# Fitting an antibody to a phage tail assembly protein

A leucine between a glutamate and a proline marks the start of a helix in this target, a phage tail assembly protein from Enterobacteriaceae. The binder is an antibody Fv. All structures and binding outcomes here come from computation, not experiment.

Target sequence: MEKTNENTITLNTPIKRGEQVITEITLLKPTAGTLRGVGLAAVANSDVDALIKVLPRMTIPALTPQECAAMELPDIVELAGKVIGFLSPNSAA

Starting binder: VH: QVQLVESGPALVKPTQTLTLTCSFSGFSLSTKNLPFSWIRQPPGKALEWLALIVGEEMKYYSSSLKTRLTISKDTSKSQVVLTMTNMDPVDTATYYCARLHINFRAGSFDFDLWGRGTLVTVSS VL: QPVLTQPPSASGTPGQRVTISCSGSSSNFGKGGVSWYQQVPGTAPKLLIYGNNKRPSGVPDRFSGSKSATSASLAISGLQSEDEADYYCAALSSKATNYWVFGGGTKLTVL

Here is the predicted structure of the unmutated complex.
């Protein structure tokens, strides 16, 4: 039985990089380096500008800031929810 | 007290460009990242979503109207602006500014604060 | 054209329970949950239910919501004359050409 990675989301709107099509994003557990130069409180409070700065540092494949800013609303909200889940270990699942 | 107030009312001629301003006030926290939306309602008809801005750069539009719509936000003036080109009599409606509340944990989305609305009439 | 289907009208007498349905597809009831709005004629809509079944502060507990895979329901118990209004469901659609889709609205008459 295959196990699904809980830190992987399937994009509702795939991201295109020329001929490459990205359909899934895996989030890495953040480190202090991931949050460098970004206010921890801003990320925890769902500051979109802070999220756009952090996501490229913790996604596989690594997203560009431009791709994050252009992402469809359902996808960026799902990714943001995963990021917040890492920062709030007592959050309800 | 938290408020959203739309500019207007307005009377425009066909083909003219409509510009609506939503002034927001009374928020205790920074509004830089709060999502704001425009929603319209033709007389006697259902609500129709038009546009959403998240932060100052993430903009989303109804696909049927996207070539005619521009949304922008000026946090320093506490304003969200909608521009709609090539107005037609079928665009006559009450236009609402609304705040979108996103519950990231639950993944839910709701319009929890609405302006009073502004009537836009496009002459025939 | 609304993507979510509601009955155009509903009615009840004071004290009764009324339900208003909202039908869609699984793409219209994606991850965002269903919200319900009350609109008294001549006024702006007001959020009544969010996240399928949650009430914002100030909404009486006689309003309740539920959801299945392709439909949602608003229930109003203990119907009162001030509940006479238009009611709209809404959802975030992952596949529709508009992100937010509203139902066509239901006019509730209190007899």
């Amino acid at each position: 039985m295959e196990k699904t990675n809980e830190n992987t989301i399937t994009l509702n709107t795939p991201i295109k990089r020329g001929e490459q099509v990205i359909t899934e994003i895996t989030l890495l557990k953040p480190t202090a380096g991931t949050l460098r130069g970004v206010g921890l409180a801003a990320v925890a409070n769902s500051d979109v500008d802070a999220l756009i700065k952090v996501l490229p540092r913790m996604t596989i494949p690594a997203l560009t800031p431009q791709e994050c800013a252009a992402m469809e609303l359902p996808d960026i909200v799902e990714l943001a929810g995963k990021v917040i889940g890492f920062l709030s270990p007592n959050s309800a699942a | 007290q938290v408020q959203l107030v739309e500019s207007g009312p307005a009377l425009v001629k066909p083909t003219q460009t409509l510009t609506l301003t939503c002034s927001f006030s009374g928020f205790s926290l920074s509004t830089k990242n709060l999502p704001f939306s425009w929603i319209r309602q033709p007389p006697g008809k259902a609500l129709e979503w038009l546009a959403l801005i998240v932060g100052e750069e993430m903009k989303y539009y109804s696909s049927s109207l996207k070539t005619r719509l521009t949304i922008s936000k000026d946090t320093s003036k506490s304003q969200v602006v909608l521009t709609m080109t090539n107005m037609d009599p079928v665009d006559t409606a009450t236009y609402y500014c609304a705040r979108l509340h996103i519950n990231f944990r639950a993944g839910s989305f709701d319009f929890d604060l609405w302006g009073r609305g502004t009537l836009v009439t496009v002459s025939s | 054209q609304p993507v979510l289907t509601q009955p155009p009208s509903a009615s009840g007498t004071p004290g009764q329970r009324v339900t208003i349905s909202c039908s869609g597809s699984s793409s219209n009831f994606g991850k965002g949950g269903v919200s319900w709005y009350q609109q008294v004629p001549g006024t702006a809509p007001k959020l009544l239910i969010y996240g399928n079944n949650k009430r914002p502060s100030g909404v009486p507990d006689r309003f309740s919501g539920s959801k299945s895979a392709t439909s949602a329901s608003l229930a109003i118990s203990g119907l009162q004359s001030e509940d006479e209004a238009d009611y709209y469901c809404a959802a975030l659609s992952s596949k529709a050409t508009n992100y937010w889709v509203f139902g066509g609205g239901t006019k509730l008459t209190v007899l």

H: and L: mark heavy- and light-chain residues, numbered sequentially along each chain; unprefixed residues are the target's. Each round mutates the incumbent, the best design so far, and is compared with it.

## The surface around Leu73 and Val77

Would dropping H:Y60D + H:I102S mean missing a better binder? No, predicted binding declines, so the starting design stays. H:Tyr60 lies against Glu72 and Leu73 and hydrogen-bonds to the Met71 backbone, while H:Ile102 meets Val77. The mutant cannot be placed reliably. Both replacements remove nonpolar surface, and aspartate may also repel Glu72.

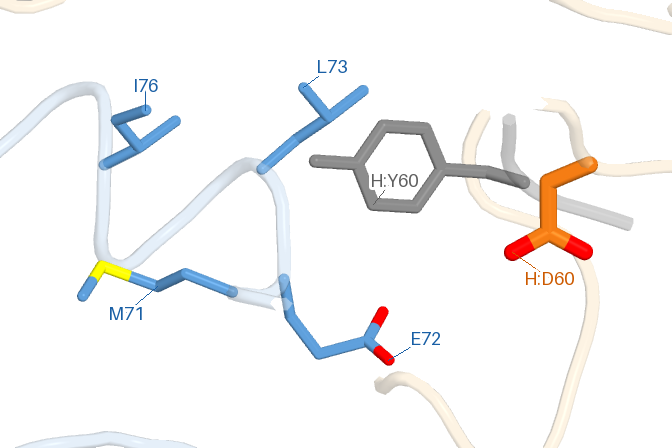
H:Y60D near Met71, Glu72, Leu73 and Ile76, with the old side chain gray, the new one orange and target residues blue. These views use one predicted model apiece and draw its polar contacts as dashes; the discussion ignores those that don't recur across predictions.

What would you expect from H:D110W + L:L92V? Expect stronger binding in the model; this becomes the incumbent. Neither residue at H:110 keeps hold of the target, and L:Val92 grazes Pro74 where leucine grazed both Leu73 and Pro74. Elsewhere, H:Phe109 gains Pro74, but H:Glu56 and H:Glu57 approach the like-charged Asp49. These contacts do not clearly explain the gain.

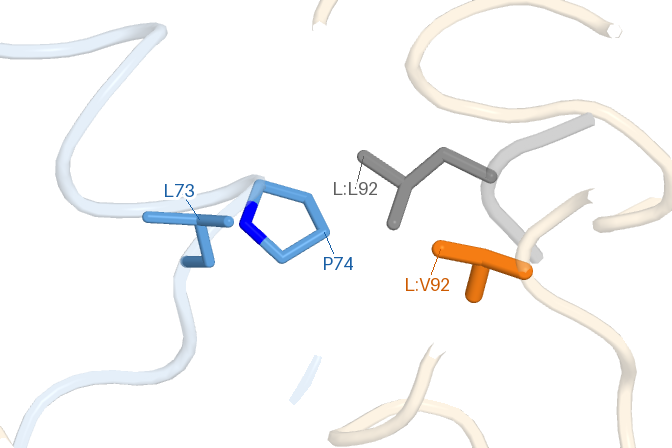
L:L92V beside Leu73 and Pro74.

What verdict would you give H:I102V + H:G107F? Strongly unfavourable: predicted binding falls far, and the pair is discarded. In the incumbent, H:Ile102 rests on Val77 and H:Gly107 skims it. The mutant has no dependable pose, perhaps because phenylalanine crowds this spot or restricts the CDR-H3 loop.

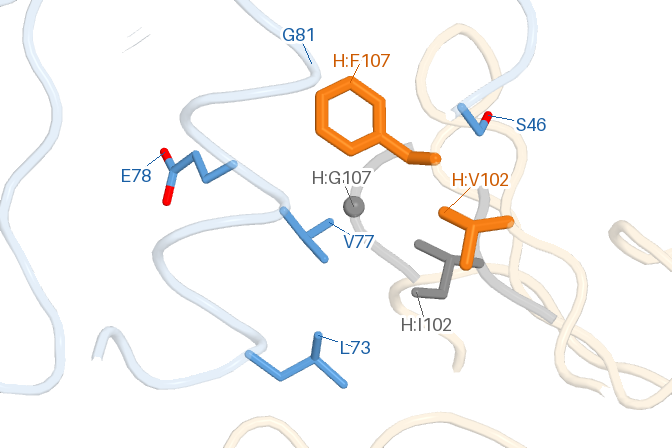
H:G107F + H:I102V with Ser46, Leu73, Val77, Glu78 and Gly81.

## The nonpolar face and its edges

Is a better binder lost by skipping H:M58W + H:F104L? No, modelled binding is far weaker, and the incumbent stands. H:Met58 reaches Val48, Ile52 and Ile76; H:Phe104 covers Ser46, Val77, Ala80 and Ile84. No convincing complex emerges after the swap. Tryptophan may be too bulky for the first patch, or leucine too small for the second.

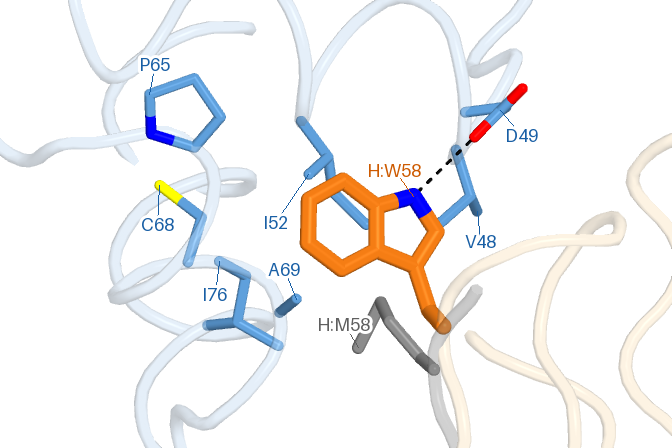
H:M58W among Val48, Asp49, Ile52, Ala69 and Ile76.

How would you expect H:L100F + L:N28D to fare? Expect roughly unchanged computed binding, so neither is kept. H:Phe100 settles onto Leu73, which leucine only brushed, and L:Tyr99 gains a hydrogen bond to the Leu73 backbone. However, L:Asp28 loses asparagine's hydrogen bond to Asn12. Gains and loss may cancel.

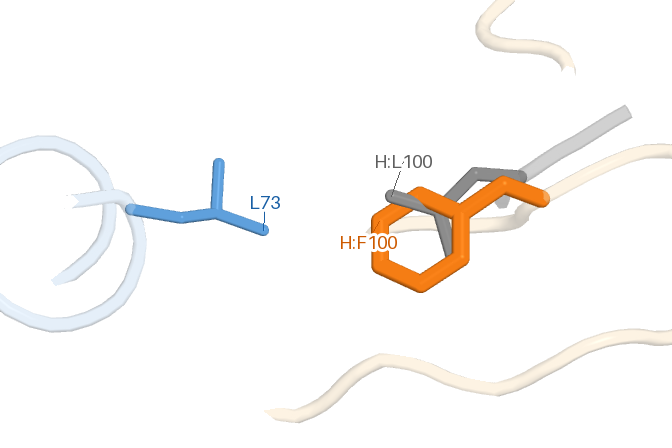
H:L100F next to Leu73.

What is the verdict on H:M58L + H:F109L + L:G32F? Favourable: predicted binding rises, and all three carry forward. H:Leu58 retains Val48 and Ile52, trading Ile76 for Ala69. H:Leu109 keeps Val77 but gives up Leu73 and Pro74, and H:Ile102 eases off Val77. L:Phe32 covers Pro74, Val77 and Glu78, where glycine had no steady contact. The new ring plausibly offsets the lost packing, though no mutation is tested alone.

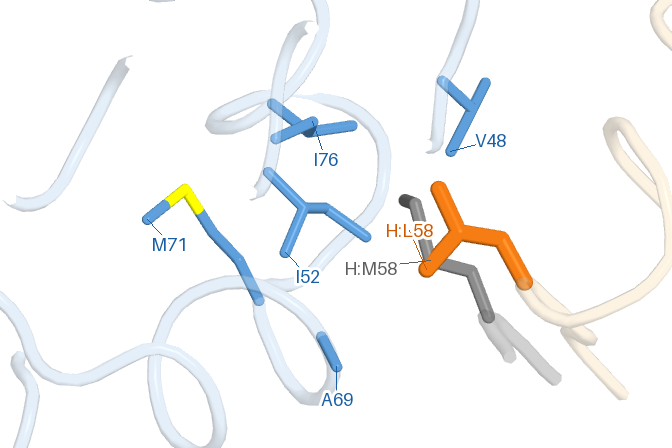
H:M58L with Val48, Ile52, Ala69, Met71 and Ile76.

## Ser46, Asn12 and the Pro74 rim

Would leaving out H:T31P + H:I102P + L:S93D cost a better binder? No, computed binding declines, so they are dropped. H:31 stays clear of the target. H:Pro102 exchanges isoleucine's faint touch on Val77 for a backbone hydrogen bond to Ser46, and L:Asp93 loses serine's slight contact with Pro74. Prolines may constrain the loops awkwardly, but the contacts leave the cause open.

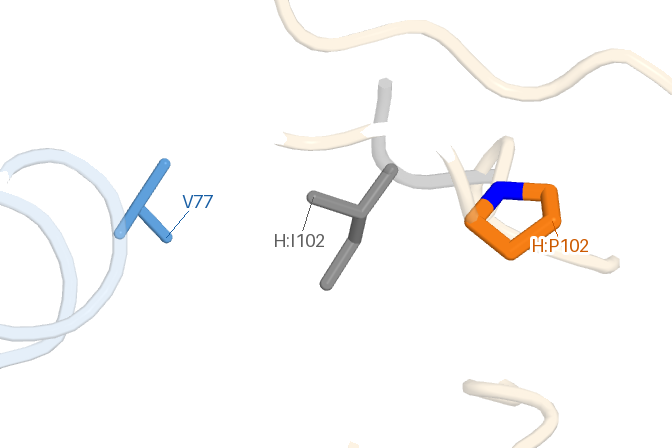
H:I102P near Val77.

What should you expect of H:K32R + L:S94W + L:K95R? About the same predicted binding, which leaves the incumbent in place. L:Trp94 adds Pro74 to serine's contact with Asn12. H:Arg32 loses lysine's marginal approach to Asp47 and Asp49, while L:95 engages nothing steadily either way. The extra rim packing brings no evident net benefit.

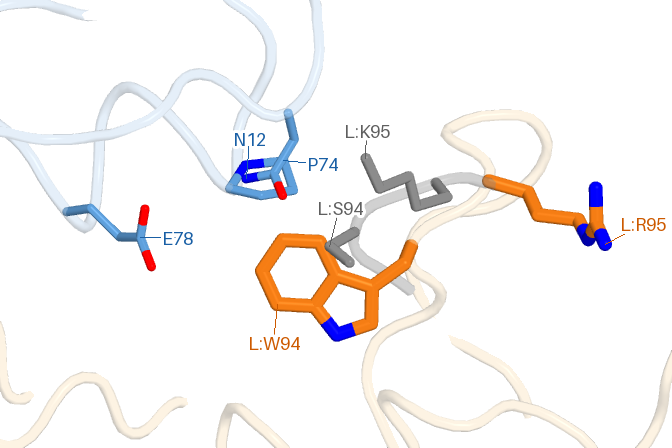
L:S94W + L:K95R with Asn12, Pro74 and Glu78.

## Around Glu72 and Glu78

How would you judge L:Y99N + L:W100Y? Favourably: modelled binding goes up, making this the incumbent. L:Asn99 preserves tyrosine's hydrogen bond to Glu72 and its Leu73 contact, sheds packing against Glu72 and Pro74, and bonds to the Leu73 backbone. L:100 only brushes Leu73 either way. A compact amide may suit these polar groups, but the heavy chain shifts too. H:Lys66 forms a salt bridge with Glu72, H:Phe104 gains Leu51, and H:Tyr60 gains Ile76 while losing its Met71 bond. Packing of H:Asn33 on Asp47 and H:Leu52 on Leu73 disappears.

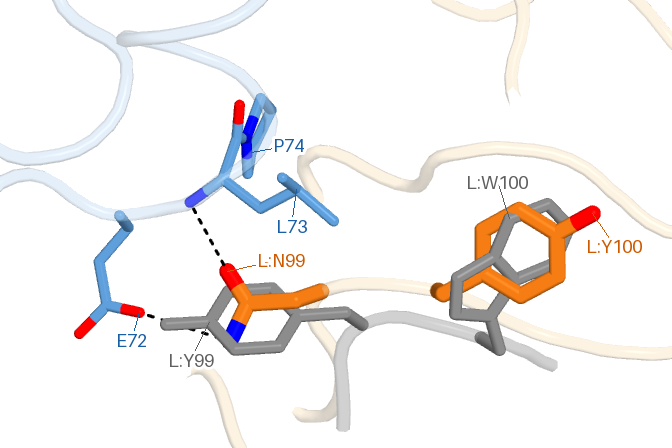
L:Y99N + L:W100Y beside Glu72, Leu73 and Pro74.

Would passing over H:G107D forfeit a better binder? No, predicted binding drops, and glycine stays. Aspartate skims Val77 as glycine does, but also nears Glu78, likely an unwelcome pairing of negative charges. Some earlier contacts return, yet the H:Lys66 salt bridge goes, along with H:Tyr60 on Ile76 and H:Phe104 on Val48. Given the phenylalanine variant too, this position may need glycine's smallness or flexibility.

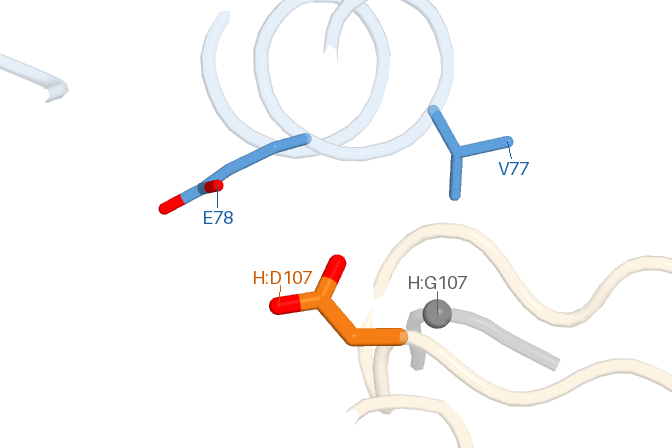
H:G107D near Val77 and Glu78.

What would you anticipate from H:I102Y + L:S94G + L:N99T? Much weaker binding is predicted, and the trio is set aside. In the incumbent, H:Ile102 grazes Ser46, L:Ser94 meets Asn12 and Pro74, and L:Asn99 bonds to Glu72 and Leu73. The mutant's placement is too uncertain to read. Threonine may fall short of asparagine's partners, though either companion could be responsible.

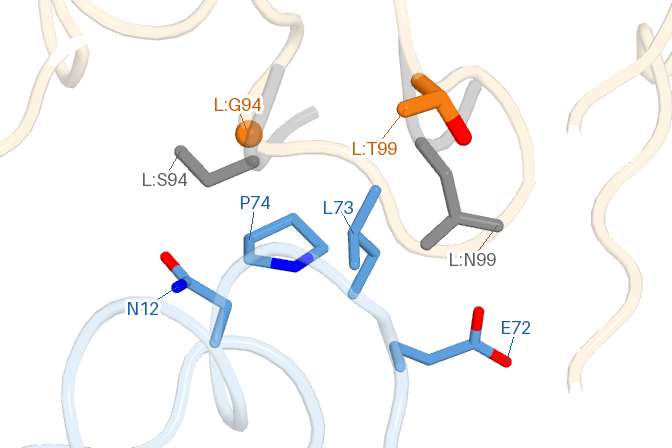
L:N99T + L:S94G with Asn12, Glu72, Leu73 and Pro74.

What verdict does H:Y60A + L:F32Y earn? Very unfavourable: computed binding falls sharply, so neither is retained. Tyrosine at H:60 spans Glu72, Leu73 and Ile76, whereas alanine scarcely reaches Leu73. L:Tyr32 swaps phenylalanine's packing on Pro74 and Val77 for glancing contact with Asn12, Pro74 and Glu78. H:Arg105 loses its Pro89 backbone bond. Loosening both aromatic contacts probably outweighs the new packing of H:Leu52, H:Leu58 and H:Arg105.

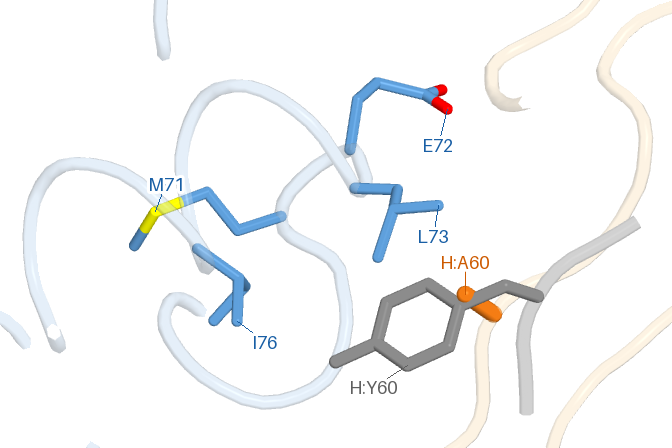
H:Y60A facing Met71, Glu72, Leu73 and Ile76.

Would omitting H:Y60L + L:S94L mean overlooking a better binder? No, modelled binding weakens, and the incumbent holds. H:Leu60 keeps Glu72 and Leu73 but misses Ile76, and L:Leu94 loses serine's contacts with Asn12 and Pro74. H:Glu56 and H:Glu57 gain backbone hydrogen bonds to Asp49, while H:Leu58 leaves Ala69 and H:Arg105 loses its Pro89 bond. Every H:60 replacement so far fits a preference for tyrosine's broad ring, though each has a companion mutation.

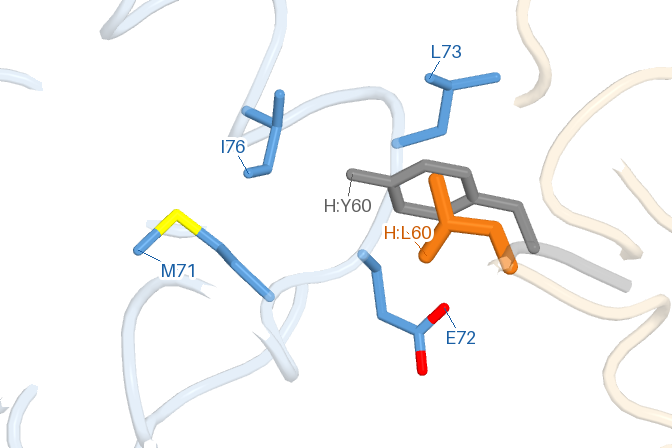
H:Y60L against Met71, Glu72, Leu73 and Ile76.

## The C-terminal loop and Val48

What would you expect with H:R105G + L:F32G + L:N99Y? Expect far weaker binding in the model; all three are rejected. H:Arg105 lies along Gly85, Ser91 and Ala93, hydrogen-bonding to Ser91 and the backbones of Ser88, Pro89 and Ser91. Glycine cannot supply that reach. The other mutations remove the ring covering Pro74 and Val77 and the amide bonding to Glu72 and Leu73. No trustworthy pose remains to apportion the loss.

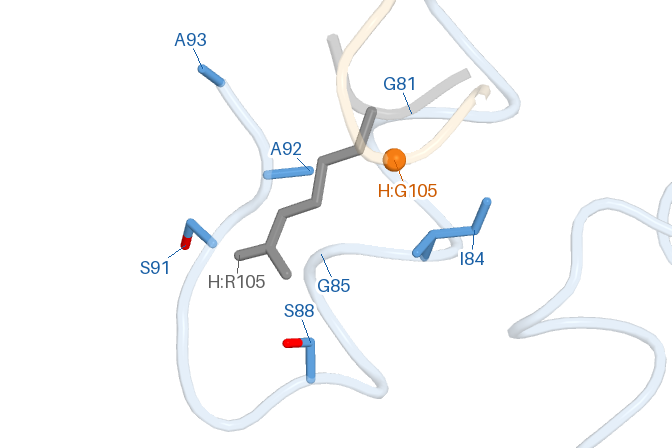
H:R105G with Gly85, Ser88, Ser91 and Ala93.

And your verdict on H:V54L? Favourable: predicted binding improves, and it becomes the incumbent. Both side chains rest against Val48. Leucine's extra carbon may fill that nonpolar contact more snugly, though it gains no new partner.

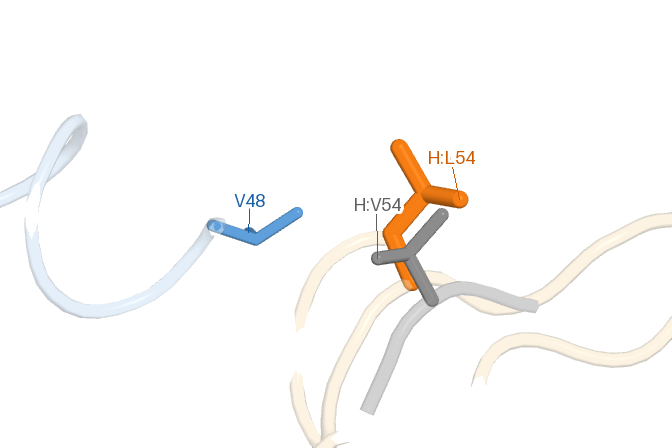
H:V54L beside Val48.

## The whole interface

The best design combines H:V54L + H:M58L + H:F109L + H:D110W + L:G32F + L:L92V + L:Y99N + L:W100Y. Its interface is confidently modelled, and its predicted binding far exceeds that of the starting design.

Final binder: VH: QVQLVESGPALVKPTQTLTLTCSFSGFSLSTKNLPFSWIRQPPGKALEWLALILGEELKYYSSSLKTRLTISKDTSKSQVVLTMTNMDPVDTATYYCARLHINFRAGSLWFDLWGRGTLVTVSS VL: QPVLTQPPSASGTPGQRVTISCSGSSSNFGKFGVSWYQQVPGTAPKLLIYGNNKRPSGVPDRFSGSKSATSASLAISGLQSEDEADYYCAAVSSKATNNYVFGGGTKLTVL

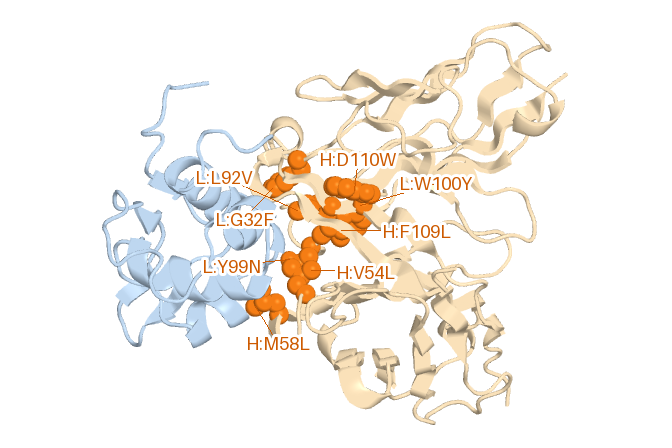
The final complex, with the target pale blue, the binder pale orange and side chains that differ from the start as orange spheres.

The predictions favour nonpolar cover for the helices: leucines at H:54 and H:58 on Val48, H:Tyr60 across Leu73 and Ile76, H:Phe104 between Val48 and Ile84, and L:Phe32 over Pro74 and Val77. At the edges they favour polar partners: L:Asn99 for Glu72 and the Leu73 backbone, L:Lys31 for Glu78, and H:Arg105 for the C-terminal loop.

They argue against aspartate at H:107, near Glu78. Since the other mutations come in groups, further cautions are tentative: avoid shrinking H:Tyr60, H:Phe104 or H:Arg105, adding bulk at H:58 or H:107, or replacing H:Ile102.